A tyrosine on a β-strand marks the site considered here on GL18085, a protein from Sophophora. Aromatic and aliphatic residues lie near it, and the site extends across neighboring strands, a helix and loops. The binder is a helical miniprotein of 89 residues. All structures and binding changes are computed predictions, not measurements.

Target sequence: MIDSVCSDFNRSYLSNVSLVVRNSRVYFDTFLLRRLDPGVTMDLEFRIGVPKTREYKRIFQYSLDMCSILALKKSSMFKRWFSTFFEAGNFPRYCPVHPNHYFLKDYNYNTLFIPTFLYAGQYKVTFNMTQYRDKRKTRDFVVACAFYAEIK

Starting binder sequence: LLLKLLKLWQLMKKNASKEDILEVGEKIGKFMDENEDVEDQVKKMMKDYISYVKNSDYRAARITLFAIIVIIEAKEEGGEELLMYYLNN

Backbone model:
Amino acid sequence: MIDSVCSDFNRSYLSNVSLVVRNSRVYFDTFLLRRLDPGVTMDLEFRIGVPKTREYKRIFQYSLDMCSILALKKSSMFKRWFSTFFEAGNFPRYCPVHPNHYFLKDYNYNTLFIPTFLYAGQYKVTFNMTQYRDKRKTRDFVVACAFYAEIK
Amino acid sequence: LLLKLLKLWQLMKKNASKEDILEVGEKIGKFMDENEDVEDQVKKMMKDYISYVKNSDYRAARITLFAIIVIIEAKEEGGEELLMYYLNN
Repeated sequence: MIDSVCSDFNRSYLSNVSLVVRNSRVYFDTFLLRRLDPGVTMDLEFRIGVPKTREYKRIFQYSLDMCSILALKKSSMFKRWFSTFFEAGNFPRYCPVHPNHYFLKDYNYNTLFIPTFLYAGQYKVTFNMTQYRDKRKTRDFVVACAFYAEIK
Repeated sequence: LLLKLLKLWQLMKKNASKEDILEVGEKIGKFMDENEDVEDQVKKMMKDYISYVKNSDYRAARITLFAIIVIIEAKEEGGEELLMYYLNN
């Protein structure tokens, strides 16, 4: 099994990043050095493992507004599935996200999706996080991660 | 929109026939034409679904359709109860 990892990050934004996924549990640790404001985008790409190979085939991609996602948990399936996310760490529920130590410990990602609708298999999700800076009209790279999960 | 997609999901539920999958593809095409307010990214995922069905990639098709449903559910008030009903039946 290939290990989940944050392969690159902007040291102006984060001092360190650690991502570990084991037994359907997520452990994440980082120190945010610079405030994240509205305009943070997460570009997600979902891939599924090709049987008997080490290759992953793209299924779809979708770009999220992080601050909008933090607010989406009202009266929705995300509220049910994300209830343990906020209990598993100290992530804020609103933007802006202030400089601080942020973590997830023992977050069970099986609560994110209902397993009966997914095929058993190996999955890879990559995400790239960027911050739009309105004053400079530029988009800063923040972090890039790969998340590997097995659905049985 | 959510209800229409959930009815299509019910057809795609485990062991869907080839005929069911093709029917869902046709209806997804109609939804793209009829719903101008659907986000461009979701429309692209709907096109991905149709392409997967045409290429007999039913595993990718089912995953893509469910992802579309979850995204739409997140934007509709009261969608959770409706989604849970269809997932359990």

Each variant mutates the binder and is compared with the reference, the top-ranked design at that point, beginning with the starting binder.

## Variant 1: Tyr52→Trp

Tyr52, in binder helix 3, lies against target Ile59 and hydrogen-bonds to the backbone of Arg58 and Ile59. With Trp, the ranking is essentially unchanged, and the reference stays. The indole keeps both interactions with Ile59 and trades the Arg58 bond for contact with target Lys57, apparently an even exchange.

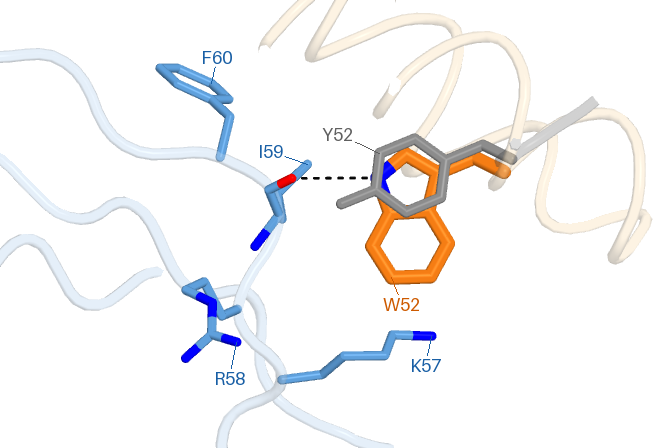
Tyr52→Trp near target Lys57, Arg58, Ile59 and Phe60, with the old side chain gray, the new one orange and target residues blue. Each close-up shows one of several predicted models, with close polar atoms joined by dashes; the text follows the consensus of the predictions, so the two can differ.

## Variant 2: Ala67→Arg

Ala67, in helix 4, rests against target Phe60. Arg is computed to be strongly unfavorable and is dropped. The variant cannot be placed reliably on the target, probably because a long, charged side chain does not fit where a methyl group meets an aromatic ring.

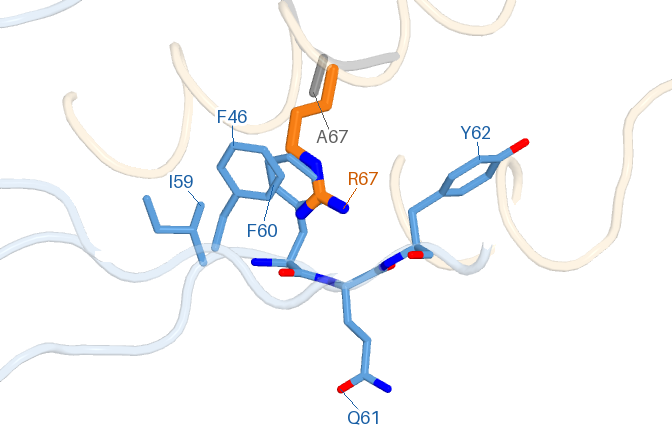
Ala67→Arg overlaid on the earlier design's pose, near target Phe46, Ile59, Phe60 and Tyr62.

## Variant 3: Glu80→Asn

Glu80, in helix 5, contacts target Met77 and forms a salt bridge with target Arg80. The calculation has no clear preference between Glu and Asn, so Glu remains. Asn touches target Ser76 and hydrogen-bonds to the Met77 backbone, while binder Met84 shifts from Met77 to target Phe113. The salt bridge thus appears replaceable.

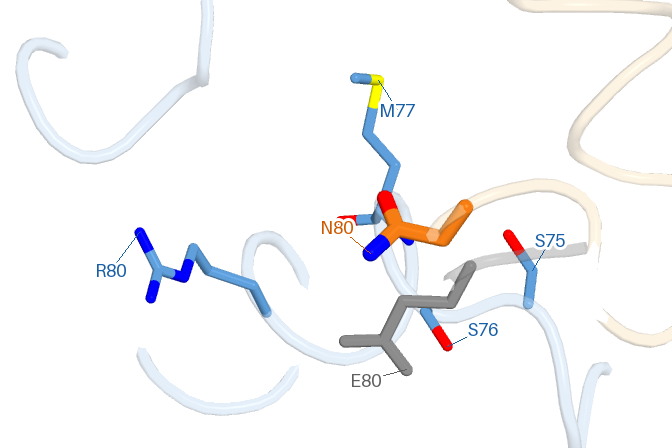
Glu80→Asn beside target Ser75, Ser76, Met77 and Arg80.

## Variant 4: Glu39→Arg and Ala74→Arg

Glu39, in a binder loop, lies against target Tyr62 and hydrogen-bonds to it. Ala74, in helix 4, only grazes target Leu72, Ser76 and Phe78. The pair is heavily disfavored by the calculation and is not kept. No dependable binding pose emerges. Loss of the Tyr62 bond or crowding at position 74 could be responsible, and this variant cannot separate them.

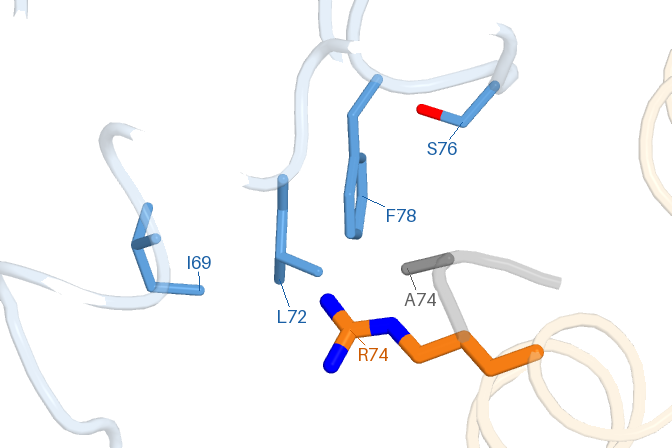
Ala74→Arg overlaid on the earlier design's pose, near target Ile69, Leu72, Ser76 and Phe78.

## Variant 5: Trp9→Phe

Trp9, in helix 1, sits against Phe117 in a target loop. With Phe, the modelled interaction gets stronger, and this variant becomes the reference. The Phe117 contact persists, and in helix 4, binder Ala60 and Ile63 now reach target Ile59 and Phe60, respectively. The smaller ring may let the binder settle more closely.

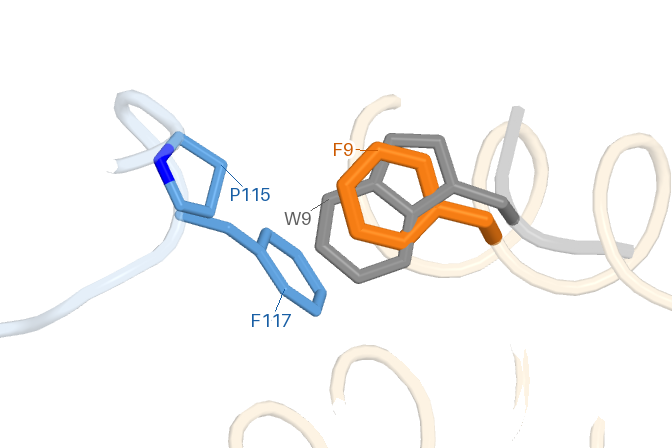
Trp9→Phe beside target Pro115 and Phe117.

## Variant 6: Ala60→Arg and Thr64→Val

Both positions lie in helix 4, where Ala60 touches target Ile59 and Thr64 only skims target Ile59 and Phe60. Together the mutations are predicted to stabilize the complex, and both enter the reference.

Arg60 extends along target Ile48, Lys57 and Ile59 and hydrogen-bonds to the Arg58 backbone, although its charge is close to that of Lys57. Val64 meets target Phe60, with a methyl group in place of the threonine hydroxyl. Binder Asp48 and Tyr52 regain their polar links to target Arg58, while binder Ile63 leaves target Phe46 and Phe60. Either mutation could account for the gain.

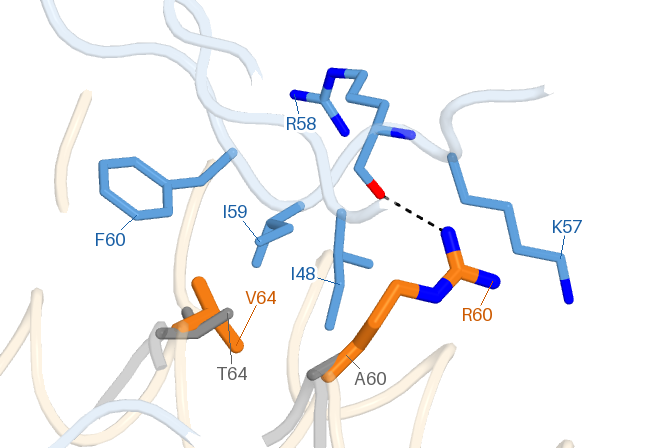
Ala60→Arg and Thr64→Val with target Ile48, Lys57, Arg58, Ile59 and Phe60.

## Variant 7: Met84→Gln

In the current reference, Met84 of helix 5 leans on target Arg80. Gln ranks about equally and is not adopted. It makes little contact with Arg80, and binder Met12 picks up target Phe117. The Met84 contact probably contributes little.

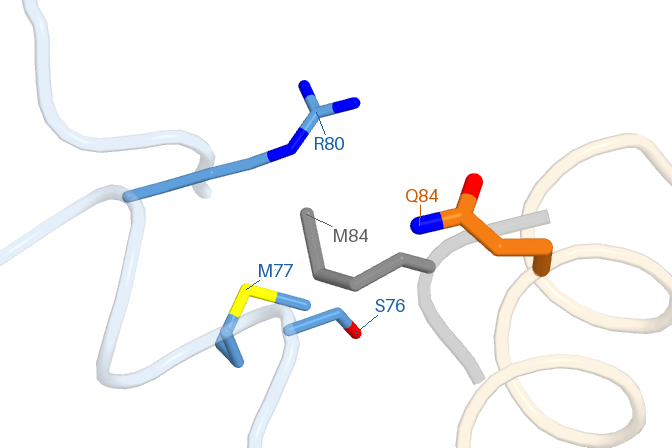
Met84→Gln near target Ser76, Met77 and Arg80.

## Variant 8: Glu39→Arg and Met84→Gln

These mutations replace the binder's Glu39, hydrogen-bonded to target Tyr62, and its Met84, next to target Arg80. The variant ranks far worse and is discarded. Arg39 finds no lasting partner and Gln84 hardly reaches Arg80, although binder Val64 adds a contact with target Ile59. Because Gln84 alone is neutral, Arg39 is the likely cause. It could also explain variant 4, leaving the effect of Arg74 unknown.

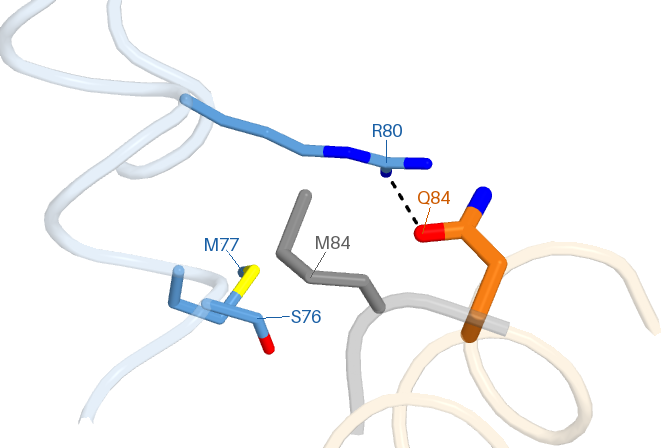
Met84→Gln, one of the two mutations, near target Ser76, Met77 and Arg80.

## Variant 9: Glu39→Lys

Here the glutamate bonded to target Tyr62 is replaced on its own. The modelled interaction gets much weaker, and Glu39 is retained. Like Arg, Lys makes no persistent contact with the target. Binder Gln41 stops resting on target Ser63 and gains a bond to the Gln61 backbone, while binder Phe9 and Val64 add contacts with target Leu118 and Ile59. These gains evidently do not compensate. A carboxylate can accept a hydrogen bond from the tyrosine hydroxyl, which neither basic side chain can do.

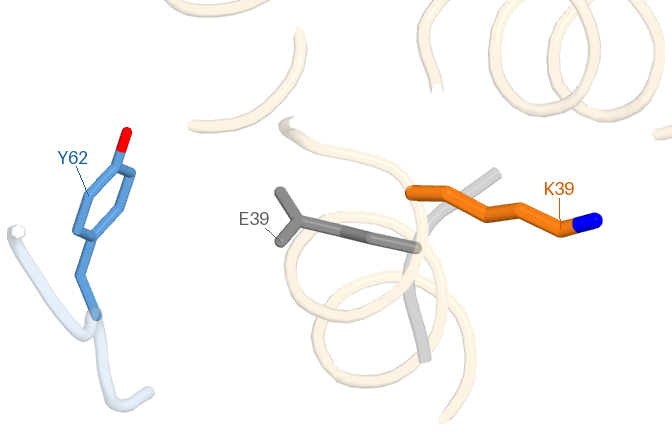
Glu39→Lys beside target Tyr62.

## Variant 10: Gln41→Glu

Gln41, in helix 3, lies across target Tyr62 and Ser63 and hydrogen-bonds to the Ser63 backbone. Glu is computed to be neutral, leaving the reference as it is. It preserves these interactions and adds another bond to Ser63, while binder Arg62 and Met84 lose touch with target Tyr119 and Arg80, respectively. Shape and a hydrogen-bond acceptor seem to matter more here than charge.

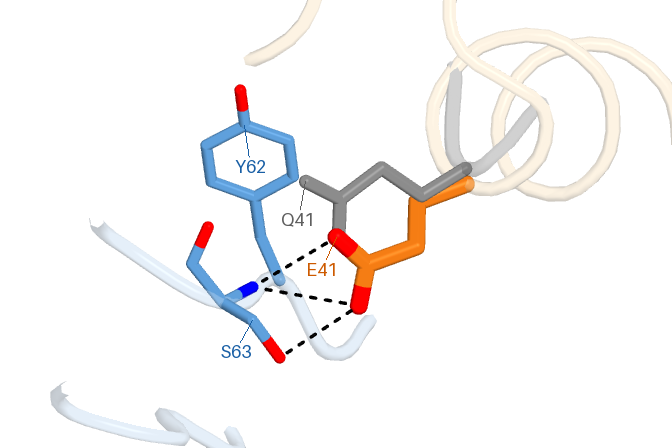
Gln41→Glu with target Tyr62 and Ser63.

## Variant 11: Arg60→Ala

This reversion removes the arginine that runs along target Ile48, Lys57 and Ile59 and bonds to the Arg58 backbone. The ranking hardly moves, and Arg60 stays. Ala touches only Ile59. The salt bridge from binder Asp48 to target Arg58 disappears, as does the packing of binder Gln41 against target Ser63, while binder Phe66 gains target Trp81. Since Val64 is still present, it probably supplies most of the improvement in variant 6.

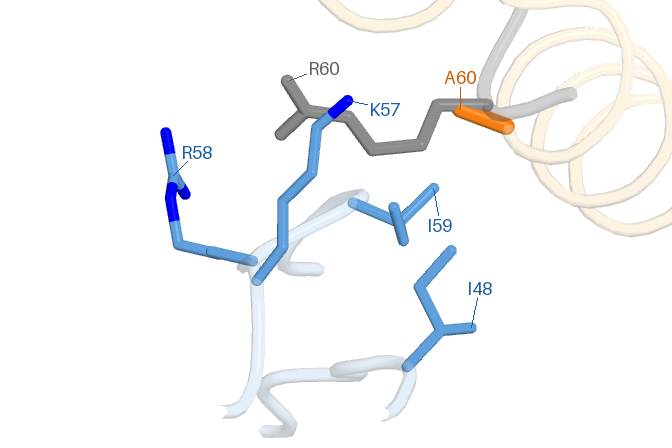
Arg60→Ala near target Ile48, Lys57, Arg58 and Ile59.

## Variant 12: Arg60→Trp

The same arginine, spanning target Ile48, Lys57 and Ile59, is exchanged for an aromatic residue. Trp is predicted to destabilize the complex and is set aside. It covers the same residues, but the bond to the target Arg58 backbone and the salt bridge from binder Asp48 are lost. Ala lacks both without penalty, so the rigid bulk of the indole is a more plausible cause.

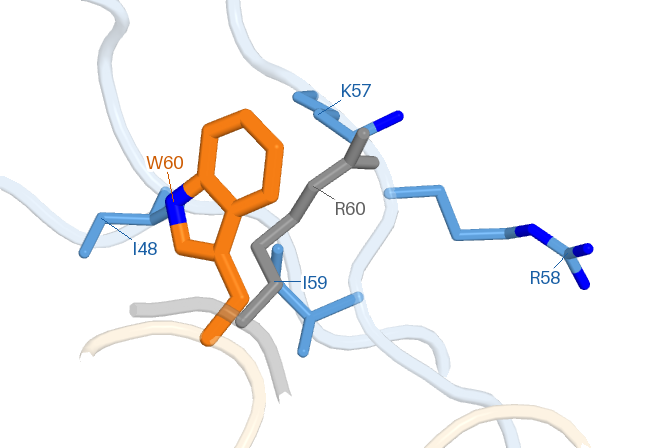
Arg60→Trp near target Ile48, Lys57, Arg58 and Ile59.

## Variant 13: Ala67→Arg

The alanine facing target Phe60 is mutated again, now in a binder carrying Phe9, Arg60 and Val64. The calculation strongly disfavors the mutation, and Ala67 remains. Once more the pose is uncertain, consistent with a tight nonpolar space that the intervening mutations have not opened.

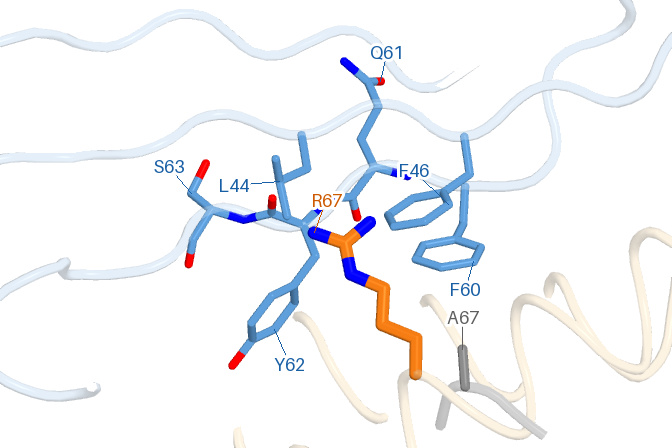
Ala67→Arg overlaid on the earlier design's pose, near target Leu44, Phe46, Phe60 and Tyr62.

## Variant 14: Phe9→Tyr and Met84→Leu

Binder Phe9 contacts target Phe117, and binder Met84 contacts target Arg80. The double mutant ranks level with the reference and does not replace it. Tyr9 keeps Phe117, and Leu84 turns to target Met77. Binder Phe66 gains target Trp81, while binder Tyr52 no longer lies against target Ile59. Both conservative mutations seem tolerated, though opposing effects could cancel.

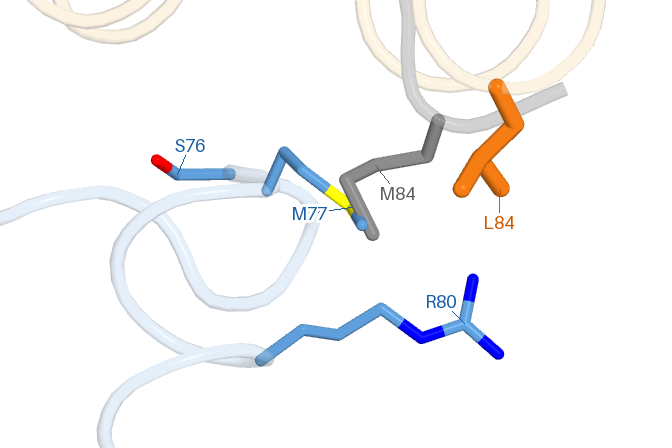
Met84→Leu near target Ser76, Met77 and Arg80.

## Variant 15: Glu39→Ile

A branched nonpolar side chain replaces the glutamate that touches and hydrogen-bonds to target Tyr62. This is computed to be unfavorable, so the reference stands. Ile still lies against the tyrosine but cannot bond to it. The penalty is smaller than with Lys or Arg, suggesting that packing recovers only part of what Glu provides.

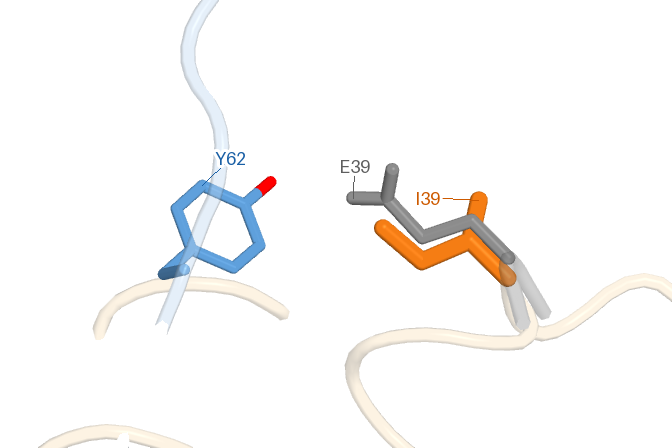
Glu39→Ile beside target Tyr62.

## Variant 16: Tyr52→Trp and Glu80→Tyr

Binder Tyr52 contacts target Ile59 and bonds to the backbone of Arg58 and Ile59. Binder Glu80 now bonds to target Ser75 and touches Ser75 and Met77. The modelled interaction is about as strong with both mutations as without, and the pair is not carried forward.

Trp52 retains the Ile59 contact but neither hydrogen bond. Tyr80 spreads over target Ser75, Ser76 and Met77 and bonds to target Arg80, which binder Met84 no longer touches. The binder backbone at Ala74 and Glu76 bonds to target Lys74, and binder Phe66 meets target Trp81. Gains at one position may offset losses at the other.

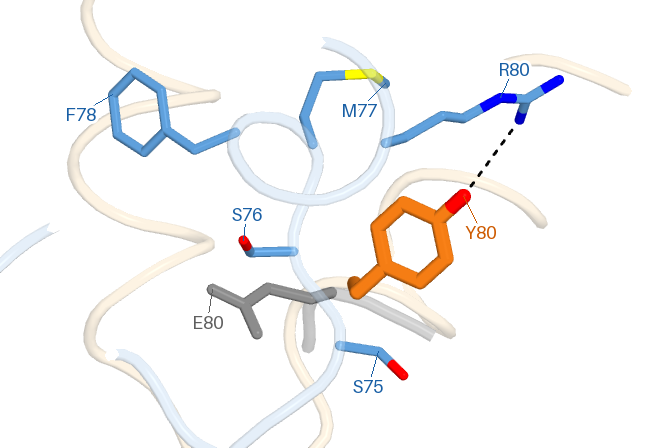
Glu80→Tyr with target Ser75, Ser76, Met77, Phe78 and Arg80.

## Variant 17: Glu80→Tyr

The glutamate beside target Ser75 and Met77 is now replaced with Tyr52 left intact. The mutation is favored by the calculation and gives a new reference. Tyr80 again covers target Ser75, Ser76 and Met77 and bonds to target Arg80, which binder Met84 releases. The binder backbone at Glu73 and Ala74 bonds to target Lys74, and binder Phe66 contacts target Trp81.

The ring probably helps by offering a broad surface while keeping a polar tip. The comparison also suggests that Trp52, neutral in the starting binder, cancels this gain in variant 16.

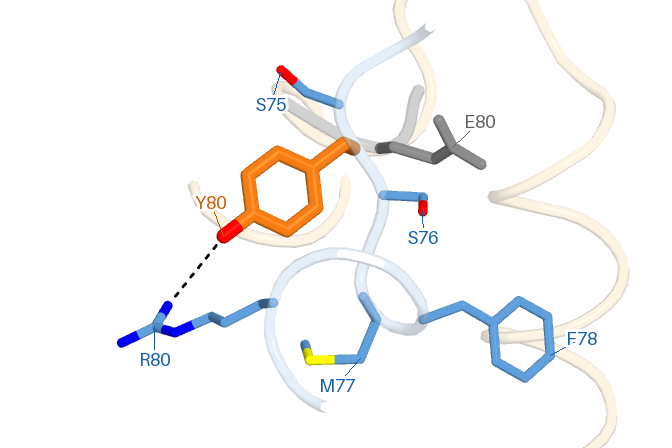
Glu80→Tyr as a single mutation, with target Ser75, Ser76, Met77, Phe78 and Arg80.

## Variant 18: Tyr52→Ile

Binder Tyr52 still rests on target Ile59 and bonds to the backbone of that strand. Ile ranks worse and is not kept. It scarcely reaches Ile59 and offers no side-chain hydrogen bond. Binder Arg60 also loses Ile59, binder Val64 moves from target Phe60 to Ile59, and a salt bridge appears between binder Asp57 and target Lys57. Since Trp fares better than Ile, the position seems to need the reach of a large aromatic residue.

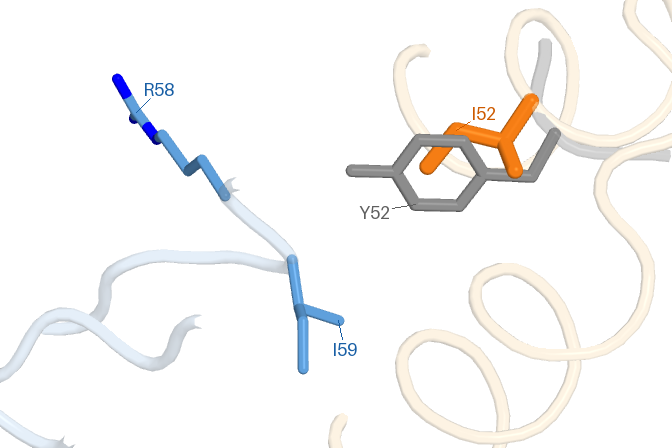
Tyr52→Ile near target Arg58 and Ile59.

## The resulting design

The best design is variant 17, which carries Trp9→Phe, Ala60→Arg, Thr64→Val and Glu80→Tyr. It ranks far better than the starting binder, and its interface is predicted with confidence.

Final binder sequence: LLLKLLKLFQLMKKNASKEDILEVGEKIGKFMDENEDVEDQVKKMMKDYISYVKNSDYRRARIVLFAIIVIIEAKEEGGYELLMYYLNN

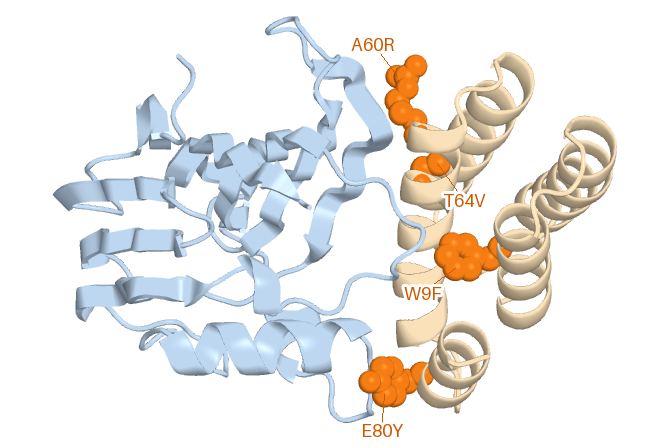
The final complex, with the target pale blue, the binder pale orange and side chains that differ from the start as orange spheres.

## What the predictions favor

Along the target strand from Arg58 to Ser63, the predictions favor nonpolar packing bordered by hydrogen bonds. Binder Val64 and Ala67 suit target Phe60, Glu39 is the preferred partner for target Tyr62, and Tyr52 suits target Ile59 and the adjacent backbone. On the rest of the site, Phe is favored over Trp at binder position 9, facing target Phe117, and Tyr is favored at position 80, across target Ser75 to Met77.

Binder Met45, Ile63, Phe66, Val70 and Ile71 supply further hydrophobic contacts, including those with target Phe78 and Trp81, but are untested. There is latitude for Gln or Glu at binder position 41, Arg or Ala at 60, and Met or Gln at 84. The calculation argues against Arg at 67, Trp at 60, Ile at 52, and any of the tested replacements for Glu39, especially the positively charged ones.